Designing a nanobody against chicken hematopoietic prostaglandin D synthase

Target, hematopoietic prostaglandin D synthase from Gallus gallus: PNYKLTYFNLRGRAEICRYLFAYAGIKYEDHRLEGADWPKIKPTIPFGKVPILEVDGVIIHQSLAIARYLARESGLAGQTPVEQALADAIVDTIDDFMMLFPWAEKNQDVKEKAFNDILTNKAPELLKDLDTFLGDKKWFVGKSVTWADFYWDVCSTTLLSYKADLADKYPRLLALRDRVEALPAIAAWIQKRPKTAI

Starting nanobody, numbered sequentially along the chain: QVQLVESGGGLVQPGGSLRLSCAASGFLFSMSFMTWVRQAPGKGPEWIAVIHNGVPEYRTDSTKGRFTISRDNAKNTLYLQMTSLKPEDTALYYCAKLWFVDGEFEISYRGPGTQVTVSS

Folding the sequences together gives this model.
Amino acid sequence: PNYKLTYFNLRGRAEICRYLFAYAGIKYEDHRLEGADWPKIKPTIPFGKVPILEVDGVIIHQSLAIARYLARESGLAGQTPVEQALADAIVDTIDDFMMLFPWAEKNQDVKEKAFNDILTNKAPELLKDLDTFLGDKKWFVGKSVTWADFYWDVCSTTLLSYKADLADKYPRLLALRDRVEALPAIAAWIQKRPKTAI
Amino acid sequence: QVQLVESGGGLVQPGGSLRLSCAASGFLFSMSFMTWVRQAPGKGPEWIAVIHNGVPEYRTDSTKGRFTISRDNAKNTLYLQMTSLKPEDTALYYCAKLWFVDGEFEISYRGPGTQVTVSS
């Protein structure tokens, strides 16, 4: 199929999709909008939000719906129905936490205070729970990497850019980041992708 | 009250080096996106790089490889290391605190700047 992913020139909510494309070796158009063009383009986008994925002209919206579709198409969603549910649960858990941040807040002081509060007072519980779930396993779910492992790497890259010592108490979670980033296809993507702050 | 105070500018010969500093106060420096911008007479502002706590995003091709942005969060200080300076690098250099709005960075506060003059 012909794939076209549309999002801003950021990692953001599209990066999980880009990891999945890269790992699976799937050719796609990585279409990156400029912010100035967004008001003109937004009315043409179903539900008015990005990312979207076009699959032979059919538009799929919602970043995690897109990512789940790609994970299933590439064998990265889990090997059994239970493993698939567990991978979904980890992704949803991480996403619930990411949704706490006021990404769209325009008042600088309010935004910074909220980010600091969340990273200081709420992140430790998530990290403890993820660390406990990971335990001594190589990957969150099953015997091979899934999109849950990718989502942890994608989201924690952004979180660590806001608070570099966030996961110092959780070396297994940091080691999981290293394992994901050492996968040859992921390493190659990280090197060639546009360098953006978020 | 946000304060940004630049220092380290001056007159330097072509091929020389300078290190600019930006002392920050009145905000959570370690969590903030920061930039160095230069403004030469008769030209638009040029953003040198945007930095948070990861890999900086360099935005001016003519300075890539010669200018390095960095920060010391313990000292609330932003730096610009400039090497192999050329006459065309002559400009007012200022640091700025950024916020991210609608897919783009915007300057929320800037300092008064420090003048860099490259001439023999």
């Amino acid at each position: 199929p012909n794939y076209k992913l549309t999002y801003f020139n950021l990692r953001g909510r599209a990066e999980i999709c880009r990891y999945l494309f890269a790992y699976a070796g799937i050719k796609y158009e990585d279409h990156r909008l400029e912010g100035a063009d967004w008001p003109k383009i937004k009315p043409t986008i179903p539900f008015g939000k990005v990312p979207i994925l076009e699959v032979d002209g059919v538009i799929i919206h919602q970043s995690l719906a897109i990512a789940r579709y790609l994970a299933r198409e590439s064998g990265l969603a889990g090997q059994t129905p239970v493993e698939q549910a567990l991978a979904d649960a980890i992704v949803d858990t991480i996403d619930d936490f990411m949704m706490l941040f006021p990404w769209a807040e325009k008042n600088q002081d309010v935004k910074e205070k909220a980010f600091n509060d969340i990273l200081t007072n709420k992140a430790p519980e998530l990290l403890k729970d993820l660390d406990t779930f990971l335990g001594d396993k190589k990957w969150f779910v099953g015997k091979s990497v899934t999109w849950a492992d990718f989502y942890w790497d994608v989201c924690s890259t952004t979180l660590l850019s806001y608070k570099a010592d966030l996961a110092d108490k959780y070396p297994r979670l940091l080691a999981l980041r290293d394992r994901v980033e050492a996968l040859p296809a992921i390493a190659a993507w990280i090197q060639k992708r546009p360098k953006t702050a978020i | 009250q946000v304060q940004l105070v630049e220092s380290g500018g001056g007159l330097v010969q072509p091929g020389g080096s300078l290190r600019l500093s930006c002392a920050a106060s009145g905000f959570l420096f370690s969590m903030s996106f920061m930039t160095w911008v230069r403004q030469a007479p008769g030209k638009g502002p040029e953003w040198i790089a945007v930095i948070h706590n990861g890999v900086p995003e360099y935005r001016t091709d003519s300075t890539k490889g010669r200018f390095t942005i960095s920060r010391d969060n313990a000292k609330n200080t932003l730096y610009l290391q400039m090497t192999s300076l050329k006459p065309e690098d002559t400009a007012l250099y200022y640091c700025a605190k950024l916020w991210f709005v609608d897919g783009e960075f915007e300057i929320s506060y800037r300092g008064p700047g420090t003048q860099v003059t490259v001439s023999s």

All structures and changes in binding described here are computed predictions, not measurements.

Problem: What does M31V do in the binder's CDR1?

Solution: It is predicted to destabilize the complex. Methionine lies against target F115 and N116, which the shorter valine may struggle to reach. The variant cannot be placed reliably on the target, and the starting design remains the parent sequence.

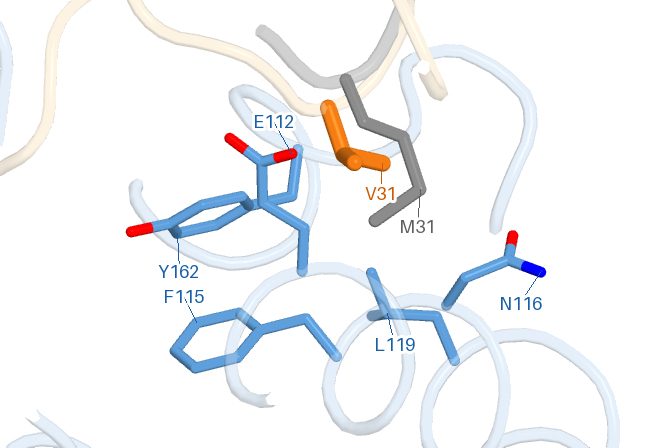
M31V near target E112, F115, N116, L119 and Y162, with the old side chain gray, the new one orange and target residues blue. Throughout, dashed lines are the polar contacts of just the one model drawn; the text follows the consensus of the predictions, so the two can differ.

Problem: How does F33V, also in CDR1, fare?

Solution: The prediction is a less stable complex. Phenylalanine meets target Y162, A197 and I198, a largely nonpolar patch that valine is probably too small to cover. The variant's own contacts are uncertain, and it is dropped.

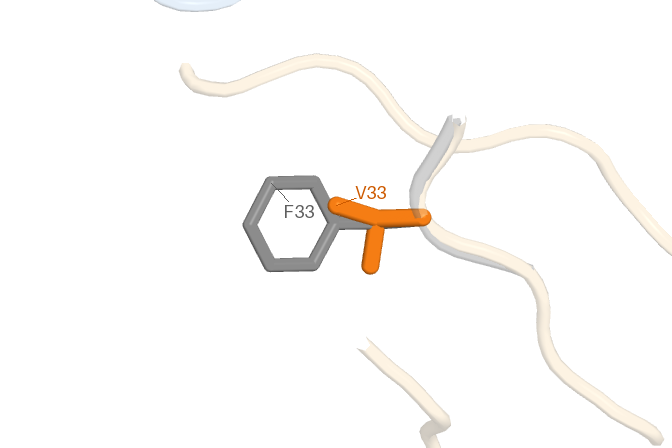
F33V, with the old binder overlaid on the new pose.

Problem: What follows from pairing V50T in CDR2 with W99L in CDR3?

Solution: Together they are predicted to destabilize the complex. Binder V50 only grazes target A197, whereas W99 rests against target K106, N107 and Q108. Losing the large ring may matter more, but the swaps are not separated and no dependable binding geometry emerges. Neither is kept.

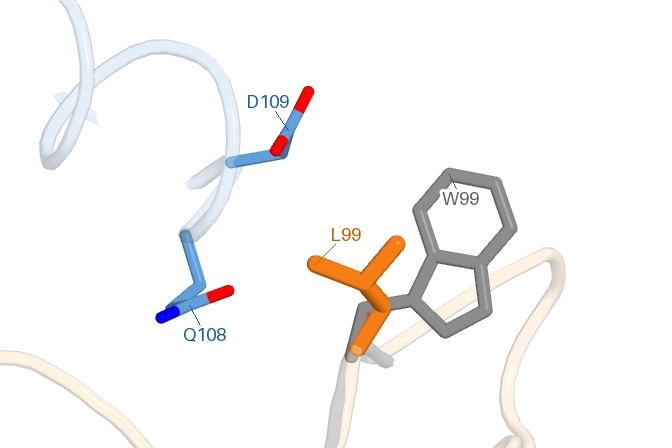
W99L near target Q108 and D109, with the old binder overlaid on the new pose.

Problem: What if CDR1 takes a charge through F33K?

Solution: Destabilization is predicted, so phenylalanine stays. Lysine's placement is unresolved, but its charged tip seems ill suited to target Y162, A197 and I198. Taken with valine, this suggests a need for both bulk and nonpolar character.

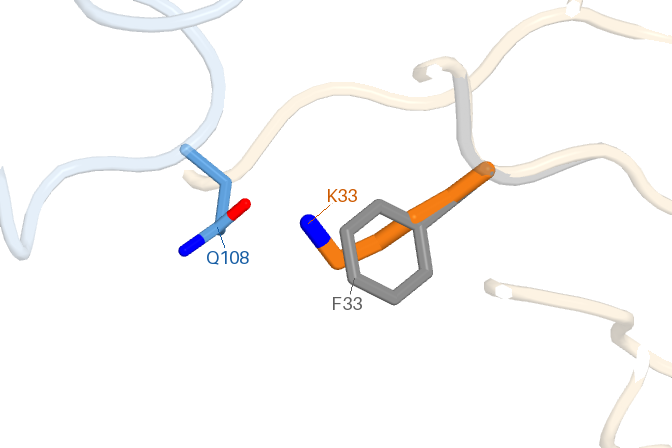
F33K near target Q108, with the old binder overlaid on the new pose.

Problem: How does the complex respond to E57G in CDR2?

Solution: It is predicted to lose stability, and the swap is discarded. Glutamate leans on target T196. Glycine removes that side chain and may loosen the backbone, though the modelled arrangement is too uncertain to tell.

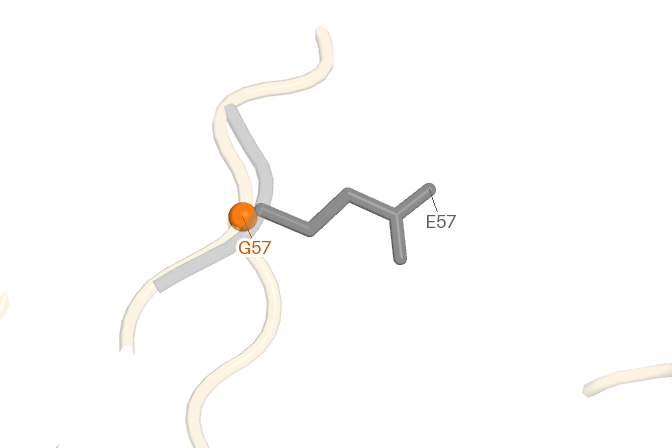
E57G, with the old binder overlaid on the new pose.

Problem: What is the effect of N53V in CDR2?

Solution: This swap is predicted to destabilize the complex. Asparagine hydrogen-bonds to the backbone of target S161. Valine yields no trustworthy pose; its branched side chain may fit poorly so close to the target backbone. The parent sequence stands.

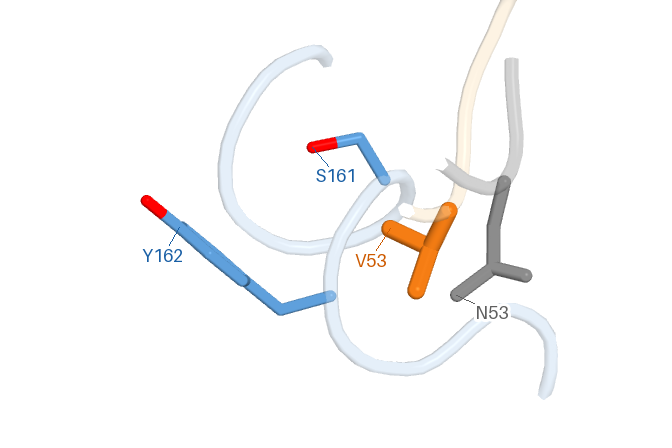
N53V beside target S161 and Y162.

Problem: What happens with E104F in CDR3?

Solution: It is predicted to stabilize the complex greatly. Glutamate only skims target G35 and A36, while phenylalanine settles against target F8, E34, G35 and W38. The ring probably buries itself among aromatic neighbours, and the swap removes a negative charge near target E34. Binder E57 also gains a hydrogen bond to the backbone of target A197. This variant becomes the parent sequence.

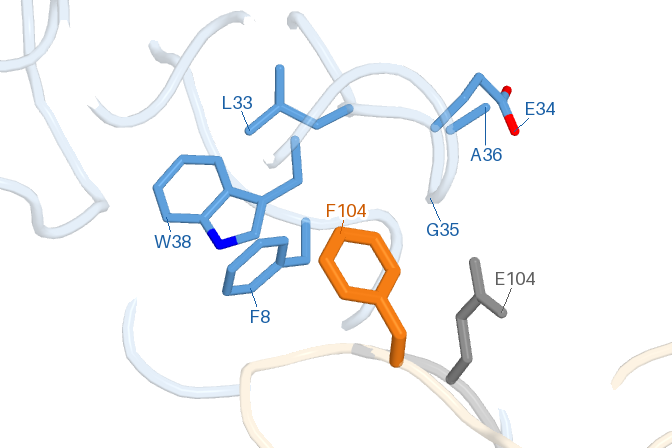
E104F among target F8, L33, E34, G35, A36 and W38.

Problem: How does H52L in CDR2 compare with this parent sequence?

Solution: A more stable complex is predicted. Both side chains contact target S161 and Y162, but leucine may suit the tyrosine ring better, with no polar atoms to bury. Binder M31 now reaches target Y162, and binder N53 trades packing against target S161 for a bond between their backbones. H52L is carried forward.

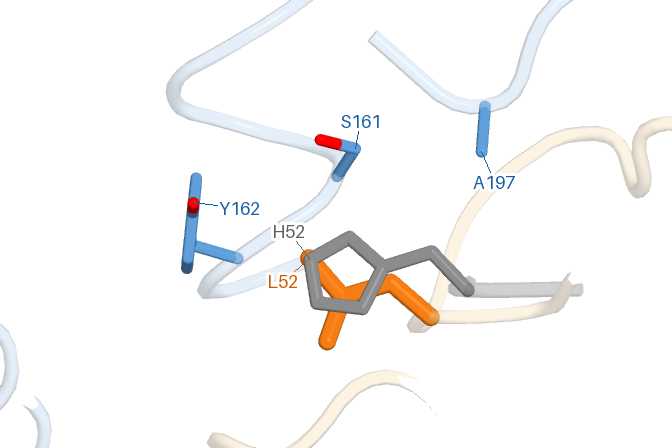
H52L beside target S161, Y162 and A197.

Problem: What does L28T do in CDR1?

Solution: It is predicted to destabilize the complex, so leucine stays. Leucine lies across target E112 and N116, whereas threonine offers only a backbone hydrogen bond to E112. Binder M31 and S32 also lose their contacts with that glutamate, suggesting that leucine helps seat the loop on the target helix.

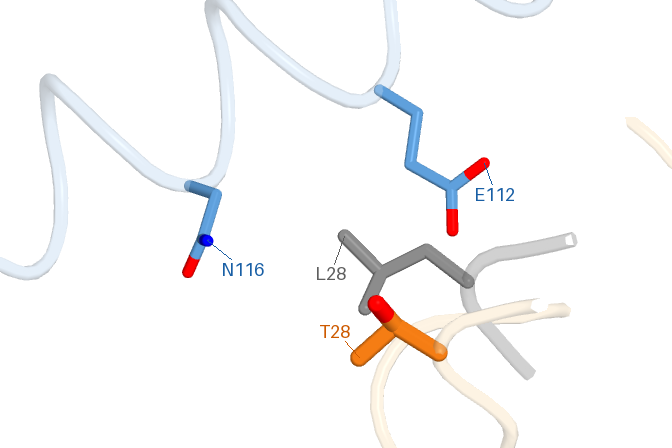
L28T beside target E112 and N116.

Problem: What comes of combining M31H in CDR1 with D102I in CDR3?

Solution: The pair is predicted to destabilize the complex severely. Methionine spans target E112, F115, N116, L119 and Y162; histidine keeps only N116, adding a hydrogen bond there. Aspartate brushes target F8, W38 and K106, while isoleucine presses against F8, and binder F104 loses target F8 and E34. Either disturbance could be responsible, and both swaps are dropped.

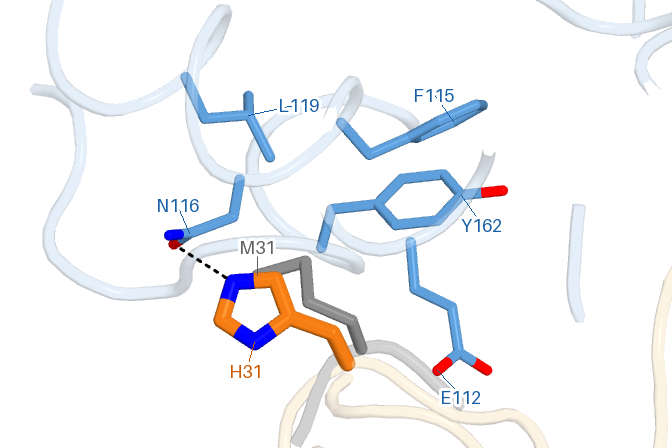
M31H near target E112, F115, N116, L119 and Y162.

Problem: How does P56W in CDR2 turn out?

Solution: Predicted stability falls, and proline is retained. Proline hardly reaches target K195, and tryptophan makes only glancing contact with K195 and T196. The backbone bond between binder N53 and target S161 disappears, so proline may be holding the loop in shape.

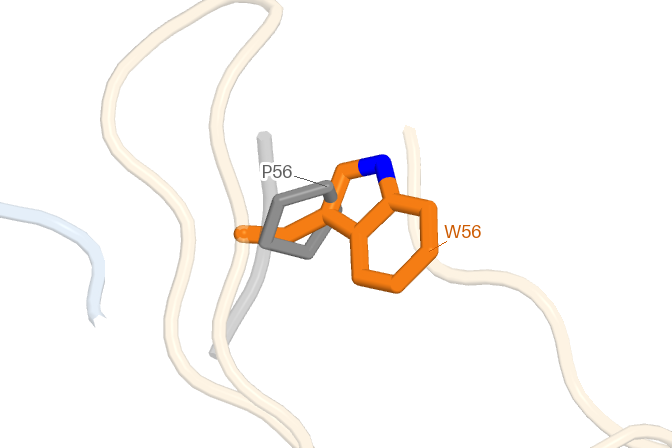
Close-up of P56W in the binder.

Problem: What do S32Y in CDR1 and N53G in CDR2 do together?

Solution: They are predicted to stabilize the complex. Tyrosine keeps serine's hydrogen bond to target E112 and adds packing against it. Glycine gives up asparagine's side-chain bonds to the backbone of target S161 and Y162 but preserves the backbone bond to S161. The backbones of binder G26 and L28 gain bonds to target Q108 and E112, respectively. A better anchored CDR1 may outweigh lost contacts with target Y162 and N116, though neither swap can be credited alone. Both enter the parent sequence.

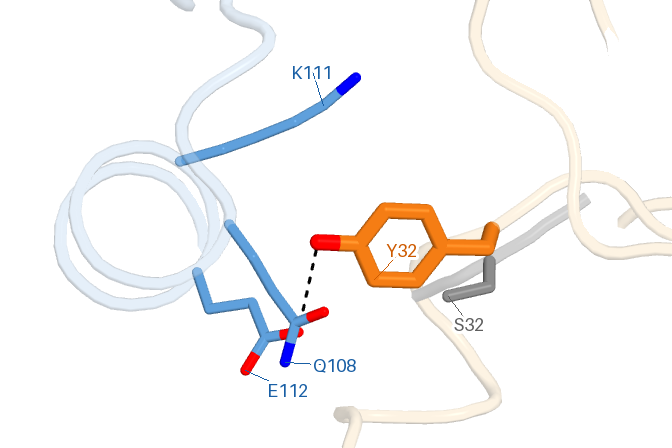
S32Y beside target Q108, K111 and E112.

Problem: What is the effect of F100L in CDR3?

Solution: Predicted stability is about the same. Phenylalanine sits against target L10 and I198, which leucine scarcely reaches. Binder F104 gains target L33, perhaps compensating, while binder E106 loses its salt bridge to target K106. The swap is not adopted.

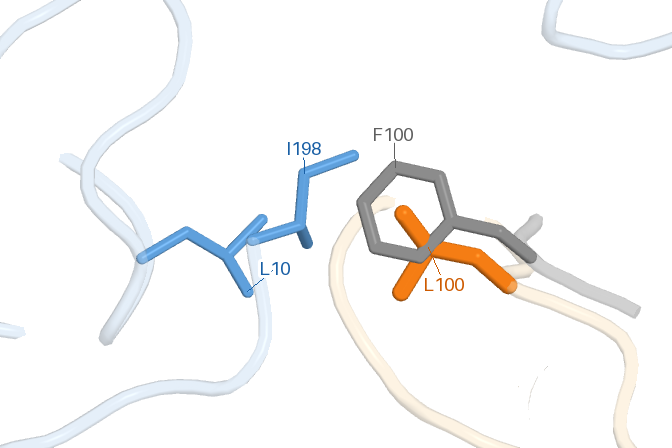
F100L beside target L10 and I198.

Problem: What if F100L comes with S108D, also in CDR3?

Solution: The pair is predicted to leave stability essentially unchanged. Leucine retains only a light touch on target I198, and neither serine nor aspartate at binder position 108 engages the target steadily. New contacts from binder W99 to target A104, E105 and K111 may offset the loss. The parent sequence stays.

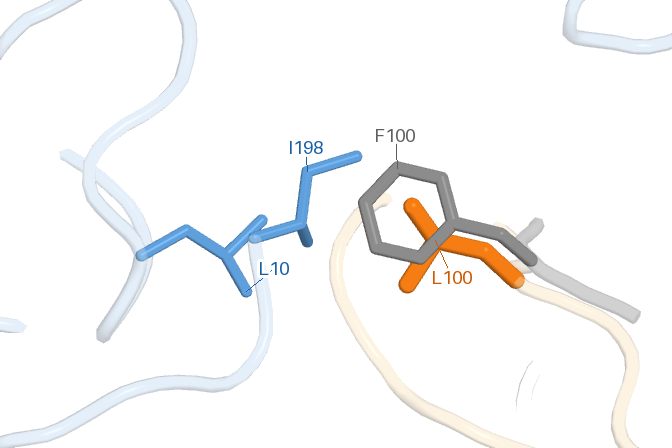
F100L in the paired variant, with target L10 and I198.

Problem: How does M31F in CDR1 fare?

Solution: Little change is predicted, and methionine remains. Here it contacts target E112 and F115; phenylalanine adds target N116 and L119 to no evident benefit. Alongside valine and histidine, this suggests that a long or large nonpolar side chain suffices.

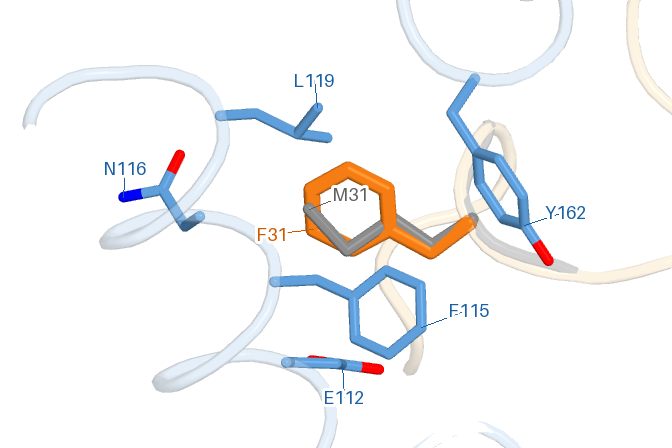
M31F near target E112, F115, N116, L119 and Y162.

Problem: What results from E57Q in CDR2 with W99Y in CDR3?

Solution: The complex is predicted to be about as stable as before. Glutamine reproduces glutamate's contacts with target K195, T196 and A197, including the hydrogen bond, so the charge seems dispensable. Tyrosine keeps tryptophan's contact with target K106, bonds to its backbone and reaches target Q108, but binder G26 and L28 lose their backbone bonds. Opposing effects could cancel, and neither swap is kept.

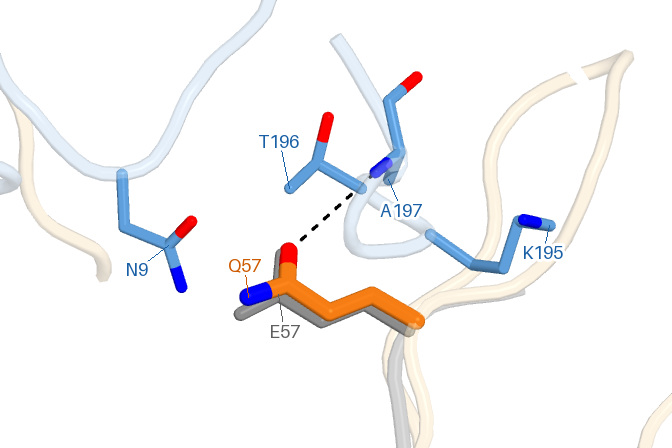
E57Q near target N9, K195, T196 and A197.

Problem: What does V55F do in CDR2?

Solution: It makes no appreciable difference to predicted stability. Valine touches target K195, while phenylalanine meets target T157 and A197 instead, apparently an even trade. Valine stays.

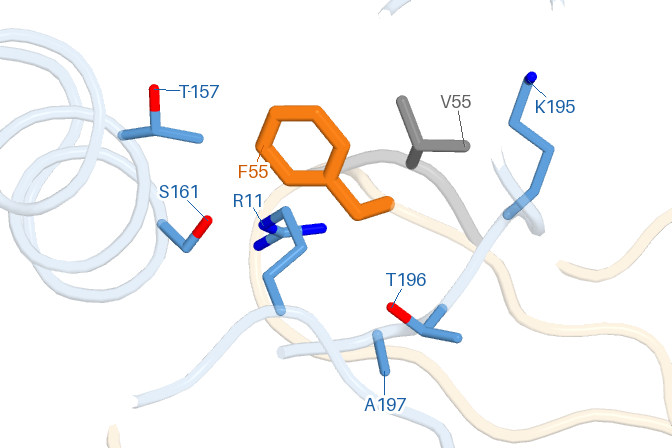
V55F near target R11, T157, S161, K195, T196 and A197.

The best design carries S32Y, H52L, N53G and E104F, and is predicted to form a far more stable complex than the starting nanobody: QVQLVESGGGLVQPGGSLRLSCAASGFLFSMYFMTWVRQAPGKGPEWIAVILGGVPEYRTDSTKGRFTISRDNAKNTLYLQMTSLKPEDTALYYCAKLWFVDGFFEISYRGPGTQVTVSS

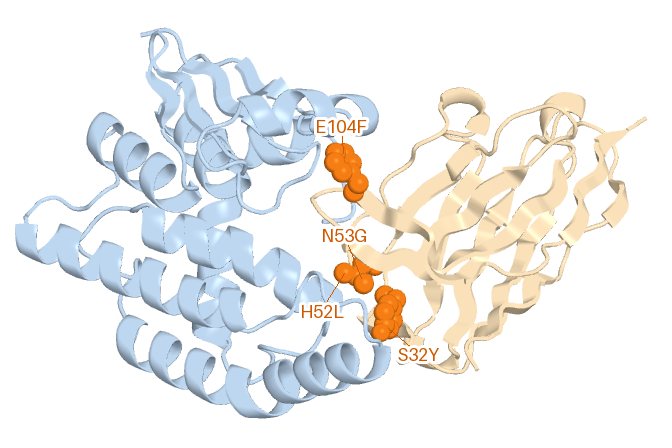
The final complex, with the target pale blue, the binder pale orange and side chains that differ from the start as orange spheres.

Against this target, the predictions most strongly favor an aromatic ring at binder position 104, beside target F8 and W38. In CDR2 they favor leucine at 52 against target S161 and Y162, a backbone bond from 53 to target S161, and glutamate or possibly glutamine at 57 to bond with target A197. In CDR1 they favor leucine at 28, methionine or phenylalanine at 31, and tyrosine at 32 (tested only with glycine at 53) along the target helix bearing E112 and F115, plus phenylalanine at 33 against target A197 and I198.

Binder positions 55 and 100 tolerate the nonpolar alternatives tried, and 99 may prefer an aromatic ring. The predictions argue against small or polar replacements at 28, 31 and 33, valine at 53, tryptophan in place of proline at 56, and glycine at 57.